The target is the Tsi6 domain-containing protein from Nitrospirillum.

Target sequence: MSDDDDVHEGVIVPDLIRDALARCRRLREQWPDIATFASVHRQLDYLLKVATDPVADRSRLTDIVIGVQAAREVETIDPDLADLLHTINAWANAWAERLATLK

Starting nanobody, numbered sequentially along the chain: EVQLVESGGGLVQTGGSLRLSCTASGSAISDLIMGWYRQVPGTQYELVAGILTSGYTIYEDSVKGRFTISRDNAKNTLYLQMNSLKPEDTGMYYCAGYDIERFRTSWGQGTQVTVSS

Predicted starting complex, target first:
């Protein structure tokens, strides 16, 4: 596999996920009663494995809802995290779509 | 396919400034996640700064407050303003553009930045 042309990863995507995790961790400390941030954190942990591990389980990509959570619940609290979640969600959707077309 | 060409590297003293440019052709940079990466020989590439299609920026902790990533969509050009340069900033700097829809990263050839004490 040649450098940096992988179907399963973008060079920047793991860094975006790590930044989103750091922001999400701070929000969980500040707002421990908001269950959405724990849910986002778990989904980002899974997505980081997908982005960094070529043999990661990709069957749960269709369960990712961070785009909806960004729009409905995160944007008014941390719009920067919402931007990150929308971008990461777009990447996850592109992956799910590609996997659905492979035969 | 996007092609990326970096310029603006050079030799500078500690405390100095440089401005890197990355001019793209083939695709609009407004459609890409753009970033600057650097490599010291014998090490892995590290993200220095990135800018999302939305305009959201991210920075490595060691460059926050000193470096500013920006873009000029009309000129199809990405910039990195580097101030208060330190010897540890020395390395080869690469422009990268990521197309989510195509799962493709495009890289420039790199521009050398050398910071002397």

Every structure and binding outcome described here comes from computation, and none has been measured.

The first mutant carries Ser54Asp in the binder's CDR2 and Ile100Val, Phe103Leu and Thr105Arg in CDR3. Ile100 rests on the target's Ala90 and Trp91, and Phe103 on its Ala94, Trp95 and Arg98, while Ser54 and Thr105 only graze the surface. Under these changes, predicted affinity falls sharply, so the starting design remains the parent sequence, the best so far. No reliable pose emerges. Asp54 might be repelled by the target's nearby Asp83, but no single change can be blamed.

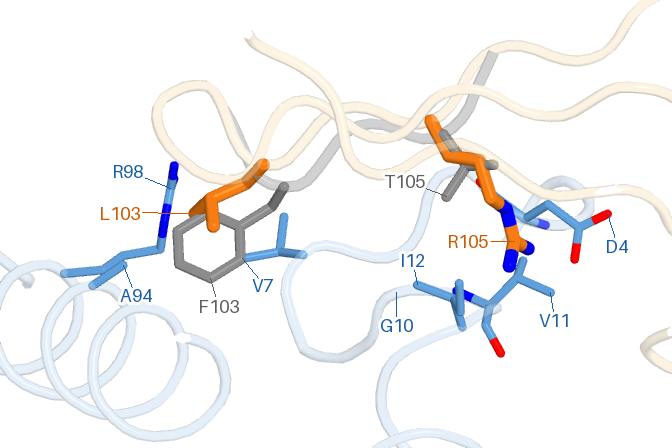
Phe103Leu and Thr105Arg laid onto the parent's pose near the target's Gly10, Val11, Ala94 and Arg98, with old side chains gray, new ones orange and target residues blue. The close-ups each come from a single predicted structure, whose polar contacts are dashed; the text follows the consensus of the predictions, so the two can differ.

Leu52Phe alters a CDR2 residue that lies against the target's Leu16 and Thr87. Relative to the parent sequence, it greatly weakens the predicted association and is dropped. The complex can no longer be modelled with confidence. Both side chains are hydrophobic, so the likely problem is shape: a rigid ring may not fit where a branched leucine does.

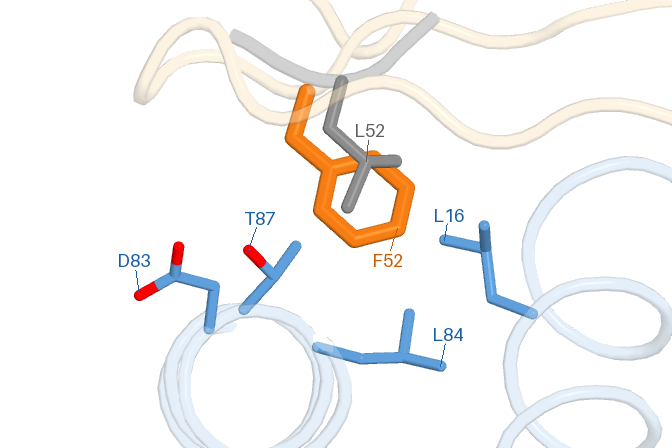
Leu52Phe beside the target's Leu16, Asp83, Leu84 and Thr87.

The next mutant combines Gly50Asp, Leu52Phe, Tyr98Val and Phe103Leu. Gly50 just reaches the target's Ile12, and Tyr98, in CDR3, covers its Glu9, Gly10, Ile12, Val13 and Trp91. Our calculations indicate that the set strongly disfavors complex formation, and it is discarded. Again there is no dependable pose. Leu52Phe could account for this alone, so we learn little about its companions.

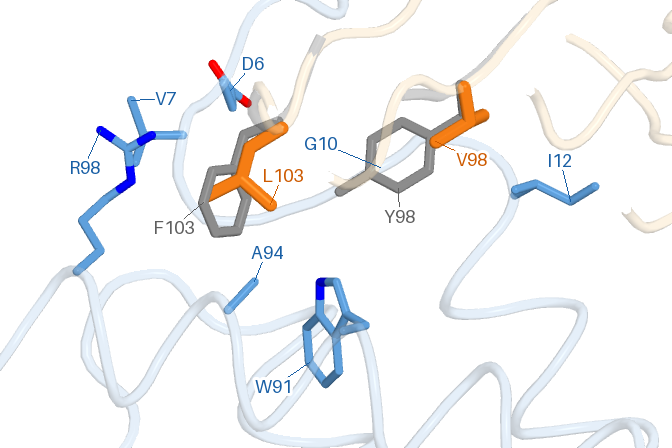
Tyr98Val and Phe103Leu laid onto the parent's pose near the target's Ile12, Trp91, Ala94 and Arg98.

Phe103Tyr adds a hydroxyl to the ring that meets the target's Ala94, Trp95 and Arg98. With it, the binder is predicted to bind less readily, so Phe103 stays. The tyrosine keeps all three contacts and even forms a hydrogen bond to the backbone of Ala94. Perhaps that bond does not repay the cost of removing water from the hydroxyl.

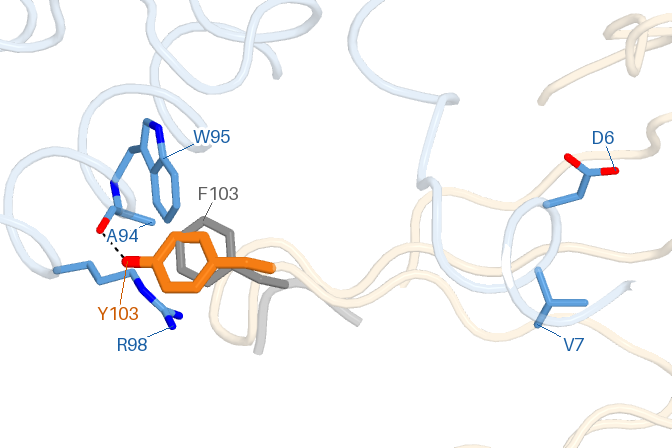
Phe103Tyr beside the target's Ala94, Trp95 and Arg98.

Thr53Gln, at a CDR2 position with no steady target contact, is paired with Phe103Leu on that same patch. Under this pair, predicted affinity rises, and the mutant becomes the parent sequence. Leu103 keeps the contacts with the target's Ala94, Trp95 and Arg98, and the binder's Tyr98 gains a hydrogen bond to the target's Trp91. The patch apparently does not need an aromatic partner. Gln53 stays clear of the target, making leucine the more obvious explanation, though the two changes are not separated.

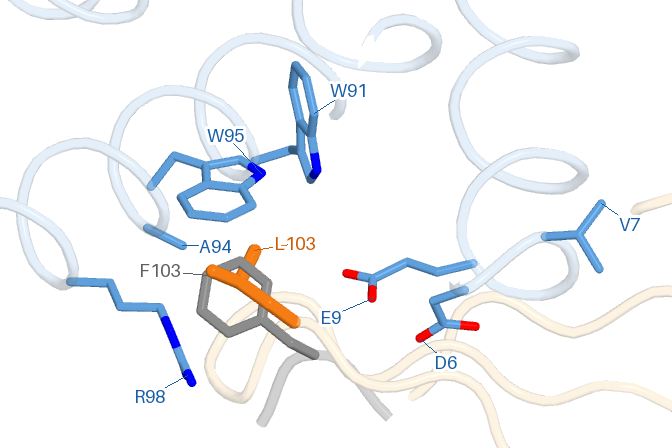
Phe103Leu near the target's Trp91, Ala94, Trp95 and Arg98.

Ile33Ser, Leu52Glu, Ser54Lys and Tyr98Lys come next. Ile33, in CDR1, touches the target's Ile12, and Ser54 now hydrogen-bonds to its Asp83; Leu52 and Tyr98 lie on largely nonpolar surface. Relative to the parent sequence, the modelled association is far weaker, and none of the changes is kept. No trustworthy pose is found. Replacing three hydrophobic contacts with polar or charged groups plausibly removes much of the incentive to bury this surface.

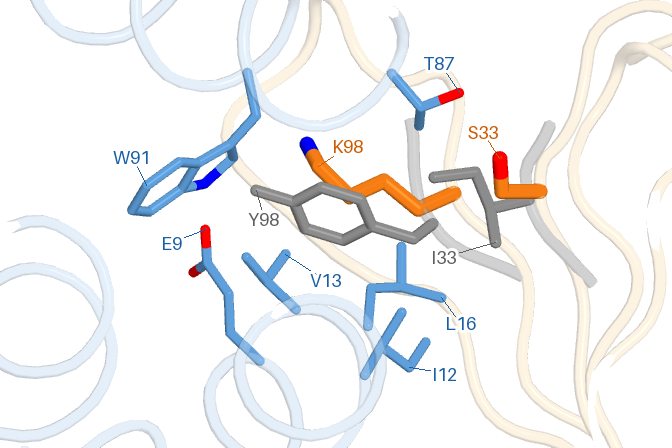
Ile33Ser and Tyr98Lys laid onto the parent's pose near the target's Ile12, Val13, Leu16 and Trp91.

Tyr56Phe removes the hydroxyl from a CDR2 residue that hydrogen-bonds to the target's Asp19 and Arg23 and leans on its Asp80 and Leu84. Our calculations indicate that this is roughly neutral toward complex formation, so the parent sequence stands. Phe56 loses both hydrogen bonds but lies against Asp80, Asp83 and Leu84. The bonds seem to add little, as is common when water can satisfy the same groups.

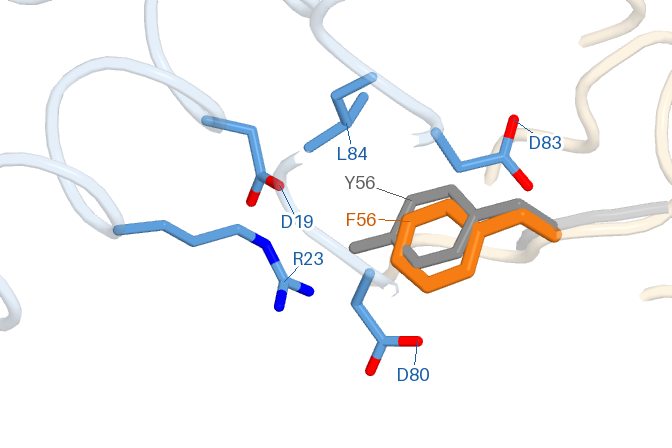
Tyr56Phe among the target's Asp19, Arg23, Asp80, Asp83 and Leu84.

Tyr56Arg changes the same residue, together with Leu103Val at the target's Ala94, Trp95 and Arg98. The binder is now expected to bind much less readily, and the pair is rejected. Arg56 forms salt bridges with the target's Asp80 and Asp83 but gives up Leu84 and the tyrosine's hydrogen bonds. The shorter Val103 no longer reaches Ala94, while the binder's Ala96 picks up the target's Ile12. Lost nonpolar contact at either changed site may outweigh the new charge pairs.

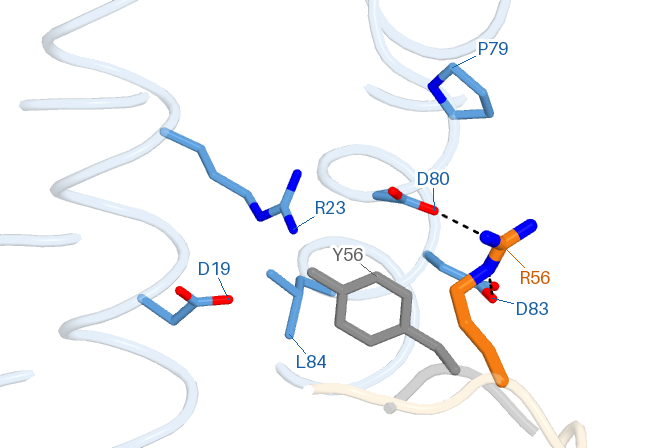
Tyr56Arg near the target's Asp19, Arg23, Asp80, Asp83 and Leu84.

In the next mutant, Leu52Lys replaces the contact with the target's Leu16 and Thr87, and Thr105Leu replaces a residue that brushes its His8 and Glu9. Under these changes, computed affinity drops steeply, and the parent sequence is retained. The binder adopts a different pose. Lys52 pairs with the target's Asp83 and still touches Thr87 but leaves Leu16, while Leu105 lands on its Asn93, Ala94 and Glu97. These contacts probably reflect a poorer arrangement that either change could have prompted.

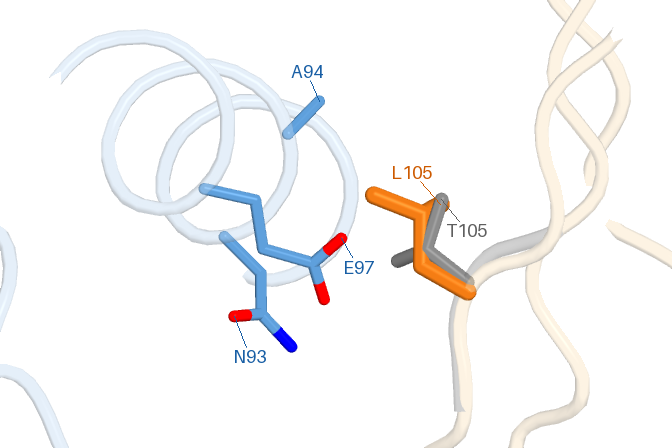
Thr105Leu near the target's Asn93, Ala94 and Glu97, with the old binder laid onto the mutant's pose.

Tyr98His, Glu101Ala, Arg102Leu and Arg104Ser all fall in CDR3. Tyr98 contacts the target's Glu9, Ile12, Val13 and Trp91, whereas the other three only skim its Ala94, Arg98 and Glu9, respectively. Relative to the parent sequence, the predicted association is essentially unaltered, and the changes are not adopted. His98 touches just the target's Val11 and Ile12, and the backbone of Leu102 hydrogen-bonds to its Arg98. The tyrosine and the three charges appear dispensable, although gains and losses could be cancelling.

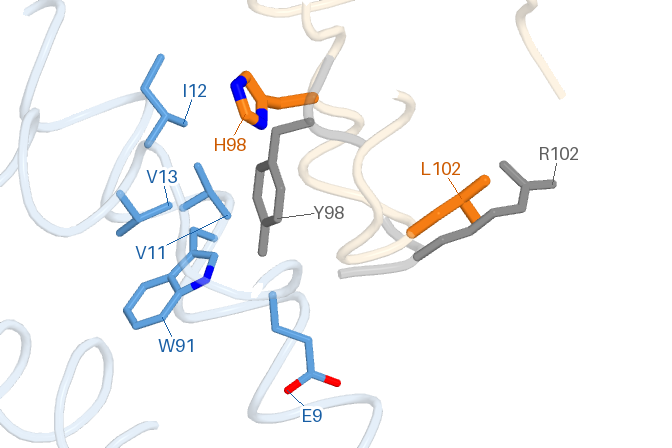
Tyr98His and Arg102Leu, shown with the target's Glu9, Val11, Ile12, Val13 and Trp91.

Another mutant brings together Gln53Ile, Tyr56His, Tyr98Phe and Asp99Ser. Gln53 and Asp99 make no lasting target contact, while the two tyrosines hold the hydrogen bonds described above. Our calculations indicate little net effect on complex formation, so the parent sequence carries on. His56 touches only the target's Asp83, and Phe98 covers its Ile12, Val13 and Trp91. The binder's Leu52 gains Asp83 and Leu84, Ala96 gains Ile12, and Ile100 loses Trp91. Redistributed packing may make up for the missing hydrogen bonds.

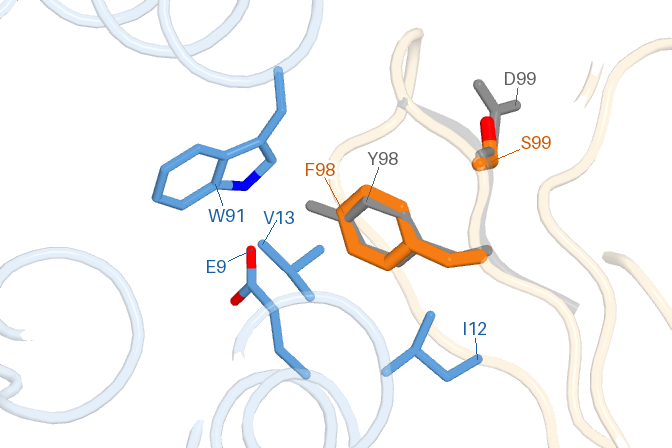
Tyr98Phe and Asp99Ser, shown with the target's Glu9, Ile12, Val13 and Trp91.

Tyr56Ser, Glu101Lys, Leu103Ile and Thr105Val follow. Tyr56 spans the target's Asp19, Arg23, Asp80 and Leu84, Leu103 sits on its Ala94, Trp95 and Arg98, and the other two are marginal contacts. So changed, the binder is predicted to bind far less readily, and the mutant is set aside. It yields no convincing pose. Serine may be too small for position 56, or isoleucine may branch too near the backbone for position 103, but the cause is unresolved.

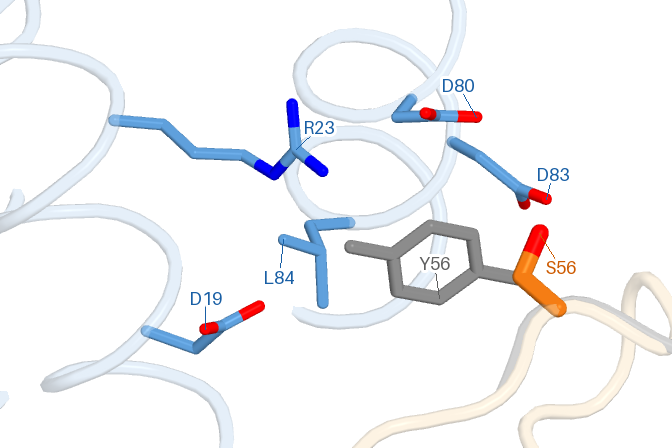
Tyr56Ser laid onto the parent's pose near the target's Asp19, Arg23, Asp80, Asp83 and Leu84.

Ile29Val shortens a CDR1 side chain that has no consistent contact with the target. Under this change, predicted affinity hardly moves, and Ile29 stays. Valine makes no steady contact either, so the outcome fits a conservative change outside the interface.

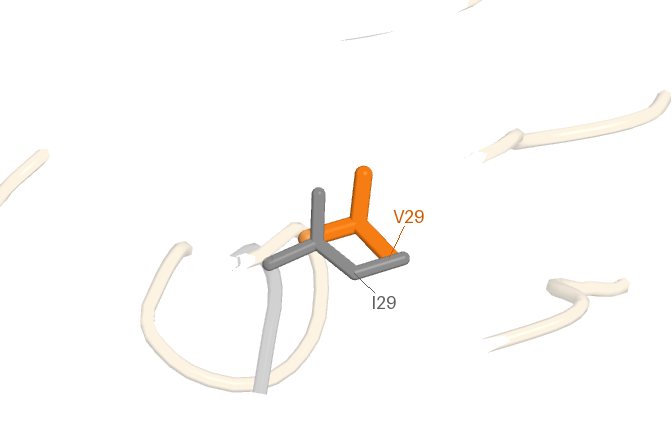
Ile29Val, with no target residue close enough to be drawn.

Ile33Leu, Leu52Trp, Tyr56Arg and Ile100Trp alter four contact residues. In order, they touch the target's Ile12, its Leu16 and Thr87, the patch around Asp80 and Leu84, and Ala90 and Trp91. Relative to the parent sequence, the computed association weakens severely, and the set is abandoned. No pose is well defined. If phenylalanine crowds position 52, tryptophan would probably do so too, though the other changes may contribute.

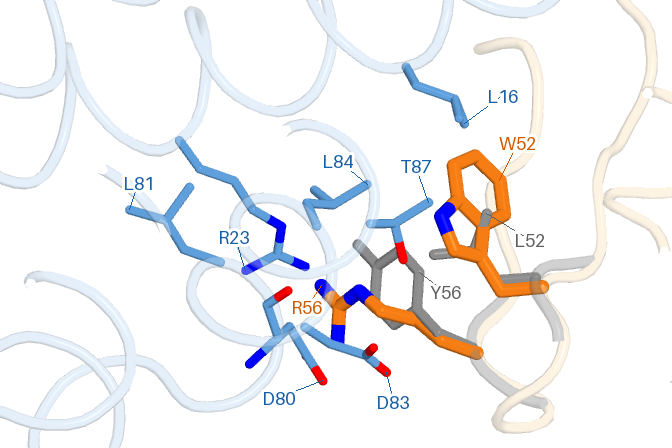
Leu52Trp and Tyr56Arg laid onto the parent's pose near the target's Leu16, Asp80, Asp83, Leu84 and Thr87.

The next mutant carries Tyr56Leu, Tyr98His, Glu101Pro and Arg102Leu. Tyr56 hydrogen-bonds to the target's Asp19 and Arg23, and Tyr98 to its Trp91, while Glu101 and Arg102 sit at the rim. Our calculations indicate that the combination favors complex formation, and it becomes the parent sequence. Leu56 nestles against the target's Asp80, Asp83 and Leu84, His98 touches Ile12, and Pro101 and Leu102 remain peripheral. The contacts do not explain the gain: the binder's Tyr37 even loses its hydrogen bond to the target's Ile12 backbone, and Leu52 loses Leu16 and Thr87. His98 and Leu102 appeared earlier in a neutral mutant, which hints at Leu56 or a loop-stiffening Pro101 without isolating either.

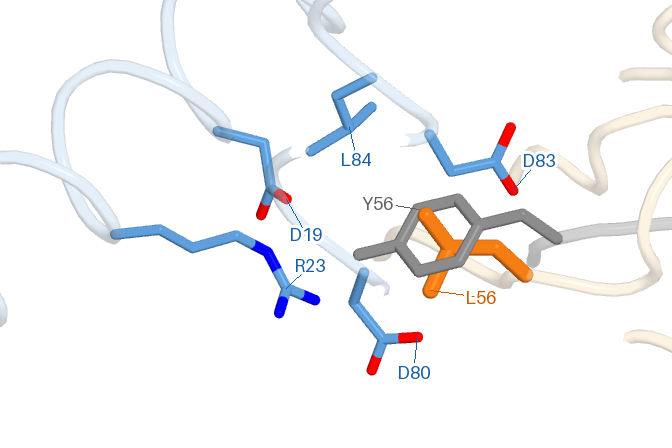
Tyr56Leu among the target's Asp19, Arg23, Asp80, Asp83 and Leu84.

Asp99Ser is now tried alone, at a CDR3 position that makes no steady target contact. With this change, the binder is predicted to bind more readily, and the mutant takes over as the parent sequence. Ser99 also stays off the target, but the binder's Ile33 gains the target's Leu16 and Thr87, and Tyr37 now packs against its Ile12. The effect is presumably indirect, through loop shape or one less negative charge near an acidic target. The same change belonged to a neutral mutant earlier, so its benefit may depend on the surrounding sequence.

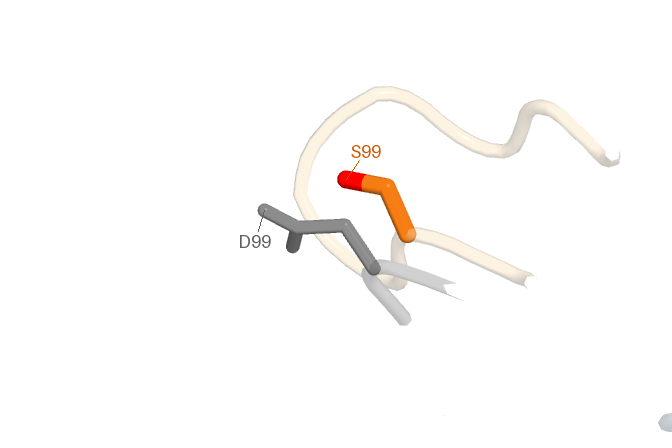
Asp99Ser, with no target residue near enough to be shown.

Leu56Arg and Leu103Met replace leucines that touch, respectively, the target's Asp80 and Asp83 and its Ala94, Trp95 and Arg98. Under this pair, modelled affinity falls a long way, and both leucines stay. Met103 preserves its contacts and Arg56 adds salt bridges to both aspartates, so the contacts alone do not account for the loss. Every mutant with Arg56 fares badly, perhaps because its charge is costly to desolvate, but it is never tested alone.

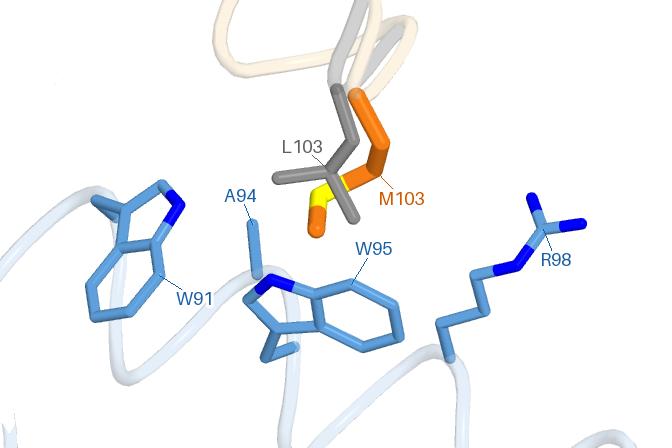
Leu103Met beside the target's Trp91, Ala94, Trp95 and Arg98.

His98Phe changes a residue that now rests on the target's Ile12 and Val13. Relative to the parent sequence, the predicted association is about the same, and His98 is kept. Phe98 reaches the target's Trp91 as well, but the binder's Ile100 loses that contact, so one interaction seems to be traded for another.

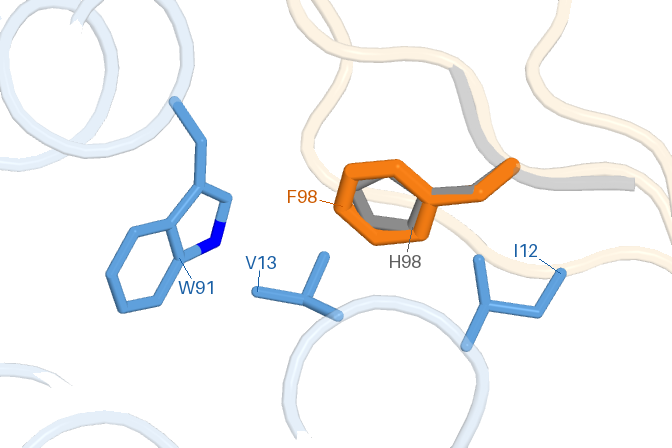
His98Phe beside the target's Ile12, Val13 and Trp91.

The best design is therefore the parent sequence established by Asp99Ser. It carries Thr53Gln, Tyr56Leu, Tyr98His, Asp99Ser, Glu101Pro, Arg102Leu and Phe103Leu, has a confidently modelled interface, and is predicted to bind far better than the starting design.

Its sequence is: EVQLVESGGGLVQTGGSLRLSCTASGSAISDLIMGWYRQVPGTQYELVAGILQSGLTIYEDSVKGRFTISRDNAKNTLYLQMNSLKPEDTGMYYCAGHSIPLLRTSWGQGTQVTVSS

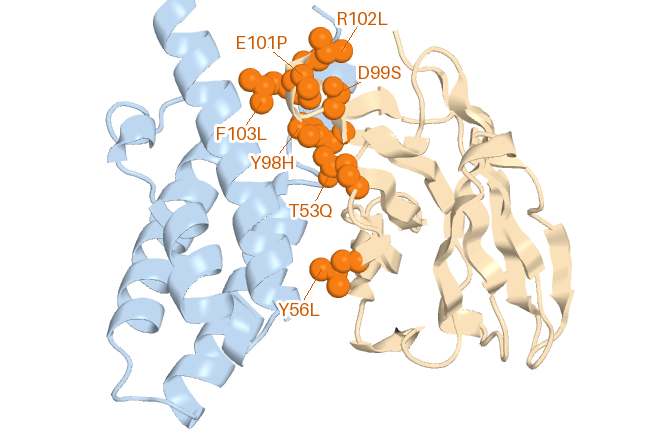
The whole final complex, with the target pale blue, the binder pale orange and side chains that differ from the start as orange spheres.

For this target, the predictions favor mostly nonpolar side chains of moderate size. The target's loop at Val11 and Ile12 is held by the binder's Ile33, Ala96 and His98 and by the framework residues Tyr37 and Trp107. In the final model, Tyr37 hydrogen-bonds to the target's Asp15 and Ile12 backbone, and Trp107 to its His8. Position 98 accepts histidine, phenylalanine or tyrosine, while valine and lysine appear there only in poorly performing combinations.

On the target's helices, the predictions favor leucine at binder position 52, against Leu16, Asp83, Leu84 and Thr87, with Ser54 hydrogen-bonding to Asp83. They favor an uncharged side chain with some bulk at 56, such as leucine, beside Asp80 and Asp83. Ile100 covers the target's Ala90 and Trp91, and leucine at 103 suits its Ala94, Trp95 and Arg98. Just off the interface, serine is preferred to aspartate at 99 in the final sequence context.

The predictions argue against a ring at 52 and tyrosine at 103 and, less cleanly, against charges at 52 or 56. Even beside the target's aspartates, an added salt bridge is no assurance of better predicted binding.